# A minibinder for dynactin subunit 5

The target was dynactin subunit 5 from Agaricomycotina, possibly a single domain of it: MEPPIFYSKAEFIETDTGNKVSRRATIAGPQNIILGGKTIISSGAIIRGDLRRTGPGHAVVISLGRYCLVGEGCVMRPPYKTYRGNFNYYPMKIGEHVHIGTNTVVEAATIGNHVEIGKNCVIGKFTIIKDCAKIADNTIIPPNTVIPALSLFAGSPGRFIEDLPESTQEIVEAQTKQYYTRFQPLDR

The starting binder was a three-helix protein of 68 residues: QENGLSPEALKKEYEQMQKTFKEENEIFANPEKQKEYGFMITPEEFQEYVEEEKAMRKGYREELKALQ

Computed backbone of the complex, before any changes:
């Protein structure tokens, strides 16, 4: 049994679907952000949902599934590209059961389900991280990289280290659910 | 407004992004690292990266000025 992870109840906003968002996180453009429920956004995280493609209407800019963790001080920014002289931002979609470690910068296009990303990483723009992949601490993933499912990447620049076991999905799902359960208010 | 973009938050973001630009540039400007990775970046792709990074730096400076 893992010990509780205490947080100040006054420091977090709780949604009807169980998301917990630190009041010290920066949430720009919240109308363009979807959280899938039971997802935790830590203190000092910066989520740039305001960086959308120009044009009329509403669009989801950043989405995270359920049971995710955006670690302290992370920067979540949509990827950007200039095409024929036109600069634009493009959406970032993240699946469920994804943990992103402290001070990591993410500019990915997509991240699948059951992905673990370490501390102090750079996930380059338009990276595609497939299901059950793991990125070790202090890893730099260059732009436009595809990270295969069930693979461990590490280094600067990040490179394939080894395949992960087929049980990774079950392990990560249990760990992310347990983390959410352990995340309890300190004050009553 | 409680969780809105503040000058302090934007400065922290820019500091993180400057480190990101540096790390990525060291990879893209270094053929030996590209070979170690097993990928190649074309001269056109590198030039696009350089121009995009320059635009991003300018954008941060403009955003910071507008929030002050």
């Amino acid at each position: 049994m893992e010990p509780p992870i205490f947080y100040s109840k006054a420091e977090f906003i709780e949604t009807d679907t169980g998301n917990k968002v630190s009041r010290r996180a920066t949430i720009a453009g919240p109308q363009n952000i979807i959280l899938g429920g039971k997802t935790i956004i830590s203190s000092g995280a910066i989520i740039r949902g305001d960086l959308r493609r120009t044009g009329p209407g509403h669009a989801v800019v950043i989405s995270l599934g359920r049971y995710c963790l955006v670690g302290e001080g992370c920067v979540m920014r949509p990827p950007y590209k200039t095409y024929r002289g036109n600069f634009n931002y493009y959406p970032m979609k993240i699946g469920e059961h994804v943990h992103i470690g402290t001070n990591t910068v993410v500019e990915a296009a997509t991240i699948g389900n059951h992905v673990e990303i370490g501390k102090n990483c750079v996930i380059g723009k338009f990276t595609i991280i497939k299901d059950c992949a793991k990125i070790a601490d202090n890893t730099i993933i260059p732009p436009n990289t595809v990270i295969p499912a069930l693979s461990l990447f590490a280094g600067s620049p990040g490179r394939f280290i080894e395949d992960l076991p087929e049980s990774t999905q079950e392990i990560v799902e249990a760990q992310t659910k347990q983390y959410y359960t352990r995340f309890q208010p300190l004050d009553r | 407004q409680e969780n809105g973009l503040s000058p302090e938050a934007l400065k922290k973001e820019y500091e993180q992004m400057q480190k990101t630009f540096k790390e990525e540039n060291e990879i893209f400007a270094n053929p030996e690292k590209q070979k170690e990775y097993g990928f190649m970046i074309t001269p056109e792709e590198f030039q696009e990266y350089v121009e995009e990074e320059k635009a991003m730096r300018k954008g941060y400076r403009e955003e910071l000025k507008a929030l002050q």

The site ran across the target's strands and loops. It combined nonpolar residues (Ile27, Ile46, Val75, Ile140, Pro142, Pro143 and Pro157), basic ones (Arg48, Arg77 and Lys125) and an aromatic patch at Tyr80 and Phe87.

All structures and outcomes here came from a computational model and remain unconfirmed by experiment. Each variant carried two binder mutations and was compared with the parent, the best design up to that point.

## 1. Glu24Arg and Phe39Met

Glu24, in the binder's first helix, lay against the target's Pro143 and near the like-charged Glu107. Phe39, in a binder loop, touched the target's Pro142. The variant was a large predicted loss and was dropped. The model could not place it reliably, leaving no contacts to explain why relieving an apparent charge repulsion had not paid off.

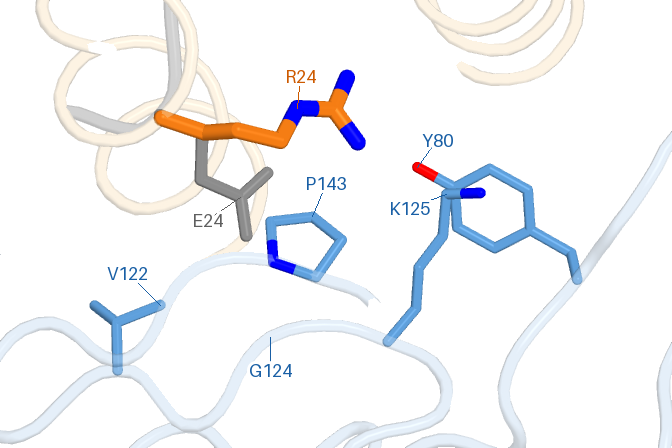
Glu24Arg near the target's Val122, Lys125 and Pro143, with the old side chain gray, the new one orange and target residues blue. Here and below, any dashes link polar atoms that lie close in one sampled model; some don't hold up in repeat predictions, and the text doesn't count them.

## 2. Phe39Tyr and Glu63Ala

Phe39 rested on the target's Pro142. Glu63, in the third helix, formed a salt bridge with the target's Arg48, though it also lay close to Asp50. This variant scored far below the parent, and its position on the target was uncertain. Alanine cannot form the salt bridge, a plausible cost, although the hydroxyl added at position 39 was not tested separately.

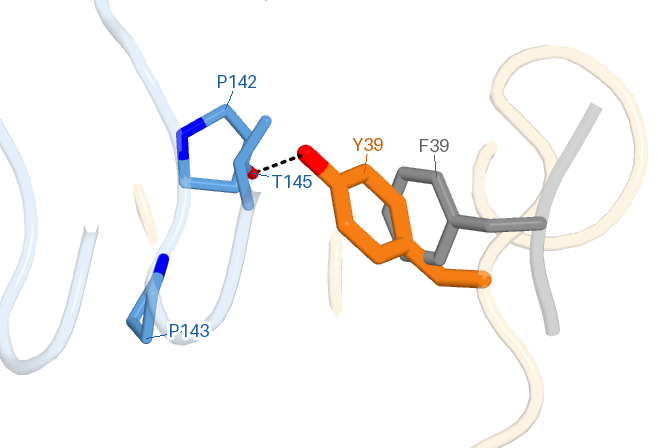
Phe39Tyr beside the target's Pro142, Pro143 and Thr145.

## 3. Leu5Met and Glu63Ile

Both original residues met the target's Arg48, Leu5 from the N-terminal loop and Glu63 through its salt bridge. The mutations were expected to hurt badly, and no dependable complex emerged. Both a small and a bulky nonpolar replacement for Glu63 had now accompanied large losses, suggesting that its charge mattered, though methionine may have contributed here.

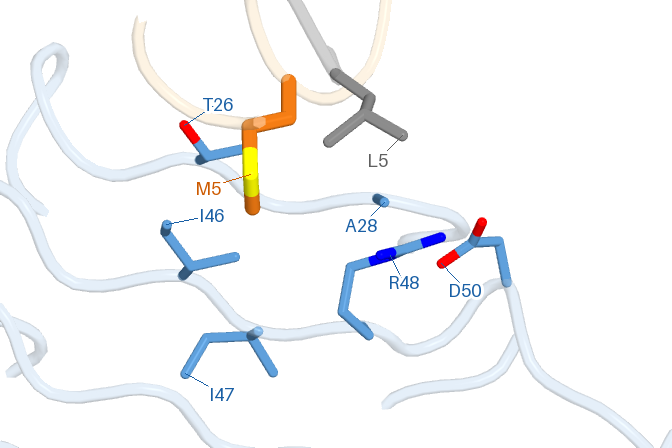
Leu5Met near the target's Thr26, Ile46 and Arg48.

## 4. Glu24Arg and Met56Tyr

Glu24 sat by the target's Glu107 and Pro143, while Met56, in the third helix, leaned against the target's Tyr80 and Phe87. The variant was expected to be a weaker binder, and its placement was unresolved. Arginine may have been unwelcome near the target's Lys125, or a rigid ring may have fitted the aromatic patch less well than flexible methionine.

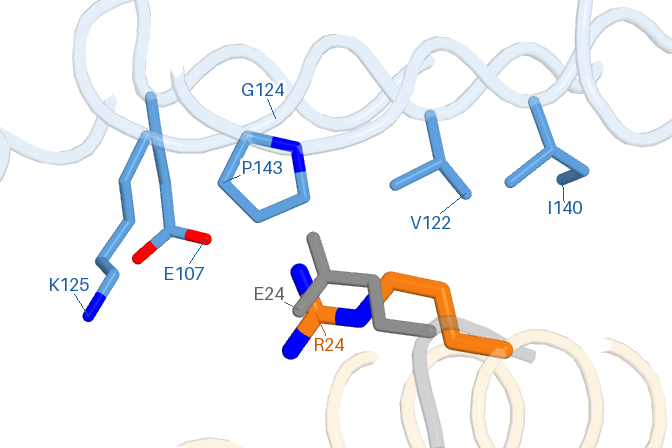
Glu24Arg among the target's Glu107, Lys125, Ile140 and Pro143.

## 5. Glu13Gln and Tyr37Leu

Glu13, in the first helix, lay over the target's Ile46 and Val75 and formed salt bridges with Arg48 and Arg77. Tyr37, in the second helix, covered the target's Pro142 and Pro157. A large predicted loss followed, with no trustworthy structure. Glutamine keeps glutamate's shape but lacks its charge, so forfeited salt bridges were a likely cause, although leucine's share was unknown.

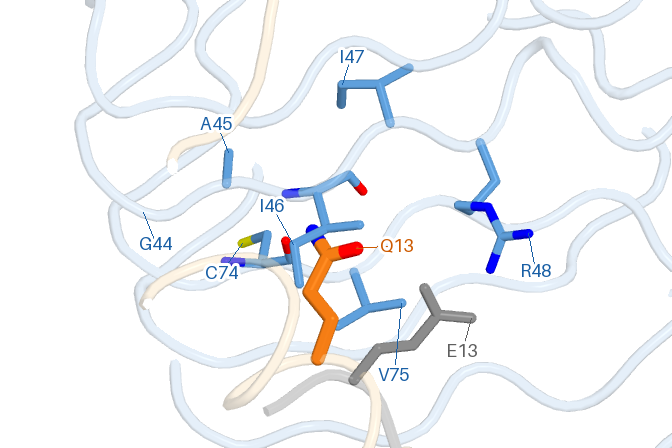
Glu13Gln near the target's Ile46, Arg48 and Val75.

## 6. Glu2Tyr and Gly4Tyr

In the binder's N-terminal loop, Glu2 had no consistent partner and Gly4 only grazed the target's Thr26 and Ile27. The variant scored below the parent, so the starting design stayed in place. No clear binding arrangement was found. Replacing glycine may have restricted the loop's backbone, but there were no contacts to check this against.

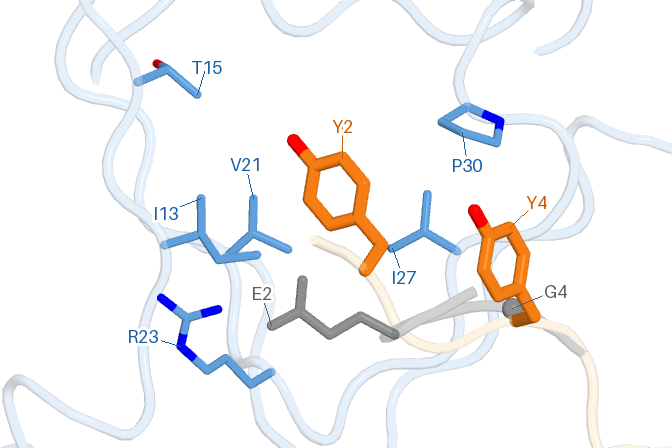
Glu2Tyr and Gly4Tyr near the target's Ile13, Arg23 and Ile27.

## 7. Asn3Leu and Phe39Tyr

The binder's Asn3 hydrogen-bonded to the target's backbone at Ser22 and Ala25, touched Arg23 and Ile27, and paired backbone to backbone with Ile27. Phe39 lay on the target's Pro142. The mutations were expected to help, and this variant became the parent.

Leu3 gave up the side-chain hydrogen bonds but kept the other contacts and reached the target's Ile13. Tyr39 only brushed the target's Pro143, and the binder's Lys12 gained a hydrogen bond to the backbone of target Gly44. Burying leucine between isoleucines was a plausible benefit, though neither mutation was isolated.

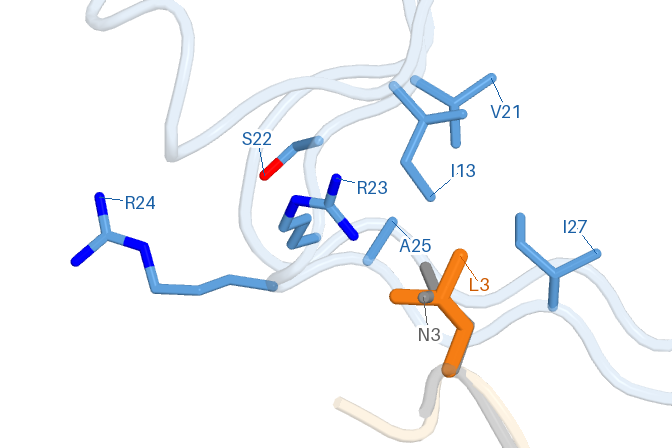
Asn3Leu among the target's Ile13, Arg23, Ala25 and Ile27.

## 8. Gln1Tyr and Glu23Ile

The binder's Gln1 made no lasting contact, and Glu23, in the first helix, touched the target's Ile140. The variant was expected to be a much weaker binder and was discarded.

Tyr1 found no regular partner, and Ile23 still met Ile140. Elsewhere, Leu3 lost the target's Ile13 and Arg23, and Glu13 no longer nestled against Arg77. The binder may have shifted, but the contacts at the mutated positions did not explain why.

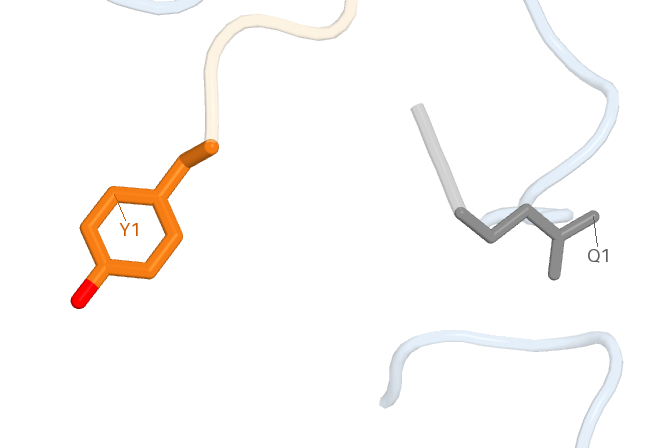
Gln1Tyr, with no target residue close enough to be drawn.

## 9. Leu3Val and Met56Asp

Leu3 lay among the target's Ile13, Arg23 and Ile27, and Met56 against its Tyr80 and Phe87. This pair scored far below the parent and could not be positioned with confidence. Valine may have been too short to reach Ile13, while aspartate would have brought a charge, costly to strip of water, against aromatic rings.

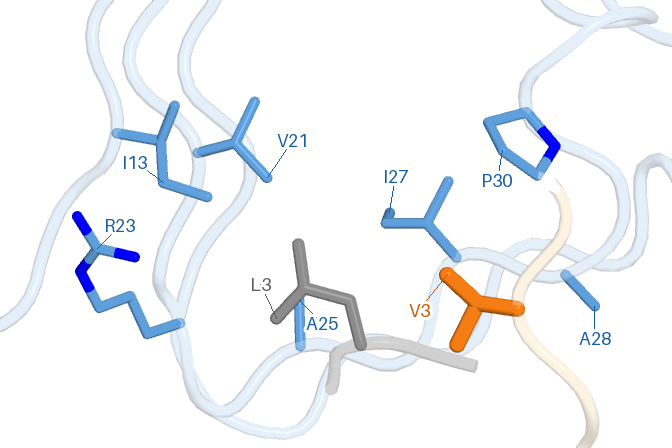
Leu3Val near the target's Ile13, Arg23 and Ile27.

## 10. Tyr37Ala and Glu52Asp

In this parent, Tyr37 spread over the target's Pro142, Thr145, Pro157 and Gly158, hydrogen-bonding to Thr145. Glu52, in the third helix, touched the target's Tyr80 and Lys81, bonded to the Thr82 backbone and formed a salt bridge with Lys125. The result was a predicted gain, and both mutations were carried forward.

Ala37 retained only Pro157, and the binder's Lys33 lost a hydrogen bond to the backbone of target Ser156. Asp52 kept glutamate's interactions, adding close contact with Lys125 and a hydrogen bond to the Thr82 side chain. The shorter acid probably fitted this polar niche better, although alanine may also have helped.

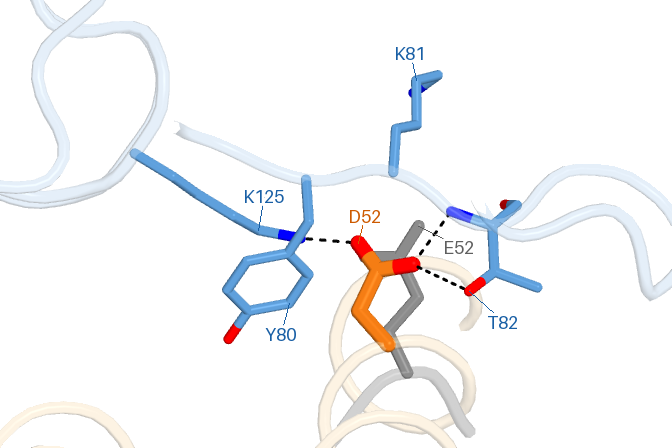
Glu52Asp with the target's Tyr80, Lys81, Thr82 and Lys125.

## 11. Lys12Tyr and Gly59Ala

Lys12, in the first helix, now only skimmed the target's Gly44, and Gly59, in the third, had no stable partner. The variant scored above the parent and replaced it.

Tyr12 settled against the target's Ile46 and Gly73 and hydrogen-bonded to the Gly73 backbone and Asn103, while the binder's Gln16 lost contact with target Val105. Tyrosine seemed suited to a nonpolar surface with a polar rim. Ala59 still lacked a partner, but may have contributed by stabilizing its helix.

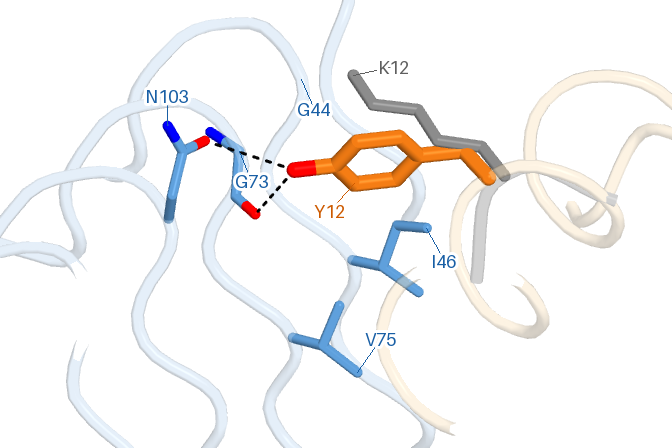
Lys12Tyr beside the target's Ile46, Gly73 and Asn103.

## 12. Ala37Trp and Met56Val

Ala37 now touched the target's Pro157 and Arg159, and Met56 reached its Arg77, Tyr80, Phe87 and Tyr89. The variant scored about level with the parent, which was retained.

Trp37 covered the target's Pro142 and Pro157 and hydrogen-bonded to Thr145, whereas Val56 kept only Tyr80 and Phe87. The binder's Lys33 regained its bond to target Ser156, but binder Ile27 and Tyr39 lost Ser156 and Pro142, respectively. The effects may have cancelled, or both substitutions may simply have been tolerated.

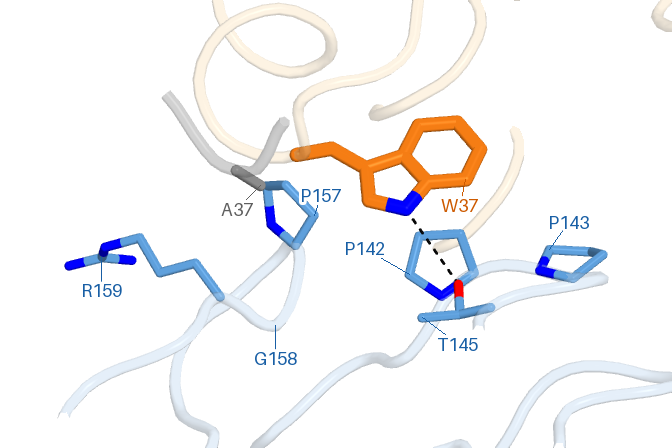
Ala37Trp near the target's Pro142, Thr145, Pro157 and Arg159.

## 13. Phe21Tyr and Ala55Tyr

Phe21, in the first helix, made marginal contact with the target's Tyr80, and Ala55, in the third, sat against its Phe87. The pair was expected to hurt severely, and the model settled on no reliable complex. A ring may not have fitted in alanine's space, or the hydroxyl at position 21 may have disturbed the binder's own packing.

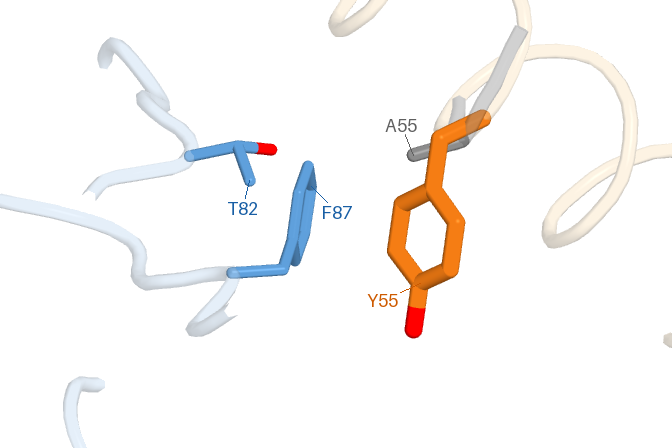
Ala55Tyr beside the target's Thr82 and Phe87.

## 14. Ile27Met and Ala55Ser

The binder's Ile27, in the first helix, touched the target's Ile140, Ser156 and Pro157, while Ala55 met its Phe87. This was a predicted loss, and the parent stood.

Met27 kept Pro157 but exchanged Ile140 and Ser156 for Pro142. Ser55 stayed against Phe87 and added a hydrogen bond to the target's Thr82. That bond may not have repaid the loss of isoleucine's branched fit or of alanine's preference for helices.

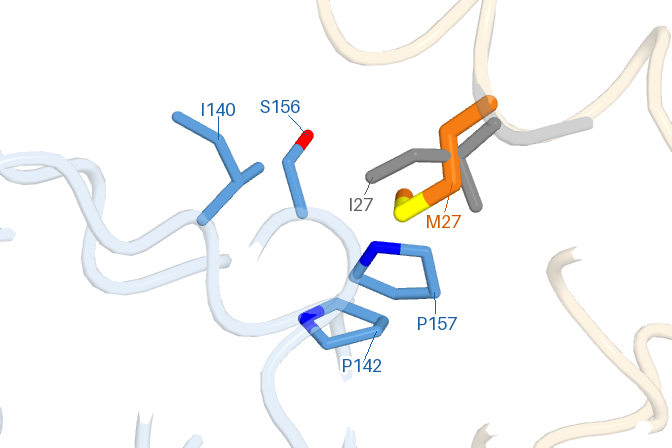
Ile27Met among the target's Ile140, Pro142, Ser156 and Pro157.

## 15. Leu3Asn and Tyr39Gln

Leu3 touched the target's Ile13, Arg23 and Ile27 and paired with the Ile27 backbone, while Tyr39 now lay on the target's Pro142. The variant was expected to be a weaker binder and was not kept.

Asn3 did not recover its original hydrogen bonds, only glancing off the target's Ile27, Ala28, Gly29 and Asp50. Gln39 traded Pro142 for a hydrogen bond to target Thr145. The binder's Glu36 gained contact with target Pro157, but binder Ile27 and Tyr49 lost Ser156 and Pro143, respectively. Reduced nonpolar contact at either mutated position could have been responsible.

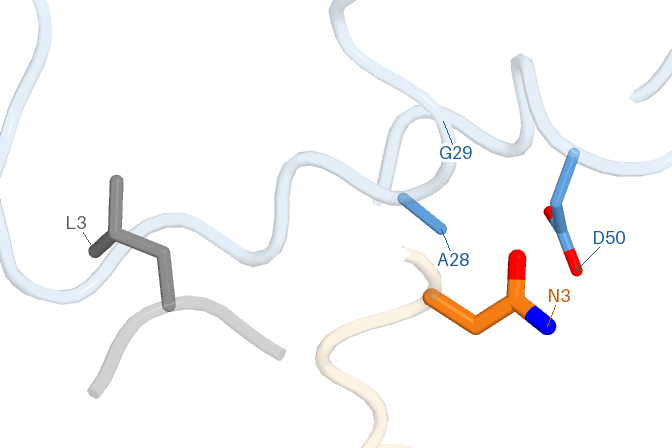
Leu3Asn near the target's Ala28, Gly29 and Asp50.

## What the target wants from a binder

The best design was variant 11, carrying Asn3Leu, Lys12Tyr, Tyr37Ala, Phe39Tyr, Glu52Asp and Gly59Ala. It scored far above the starting binder, with a confidently modelled interface.

Its sequence was: QELGLSPEALKYEYEQMQKTFKEENEIFANPEKQKEAGYMITPEEFQEYVEDEKAMRKAYREELKALQ

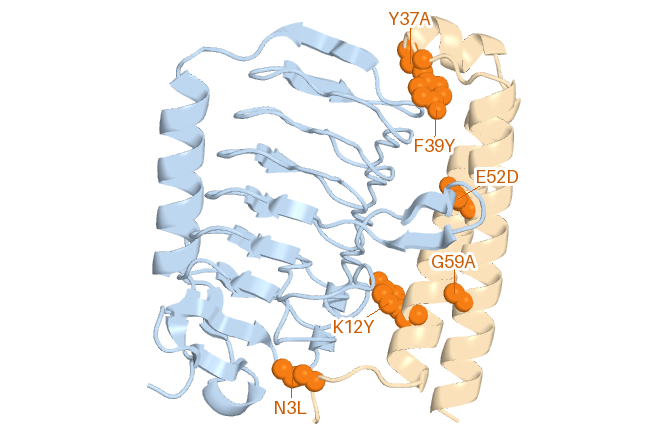
The final complex, with the target pale blue, the binder pale orange and side chains that differ from the start as orange spheres.

Because mutations came in pairs, the preferences at single positions remained inferences. The predictions favored acids facing the target's basic residues: Glu13 at Arg48 and Arg77, Glu63 at Arg48, and Asp52 at Lys125 and Thr82. They also favored Leu3 between the target's Ile13 and Ile27, and Tyr12 over its Ile46 with hydrogen bonds to Gly73 and Asn103.

Further along, the predictions favored branched Ile27 against the target's Ile140 and Pro157, an aromatic residue at position 39 by Pro142, and small Ala55 with nonpolar Met56 on the aromatic patch. Position 37 accommodated both small and large side chains.

The changes to avoid, by these predictions, were neutralizing Glu13 or Glu63, putting arginine at position 24, crowding or charging the aromatic contact at positions 55 and 56, and adding tyrosines to the N-terminal loop.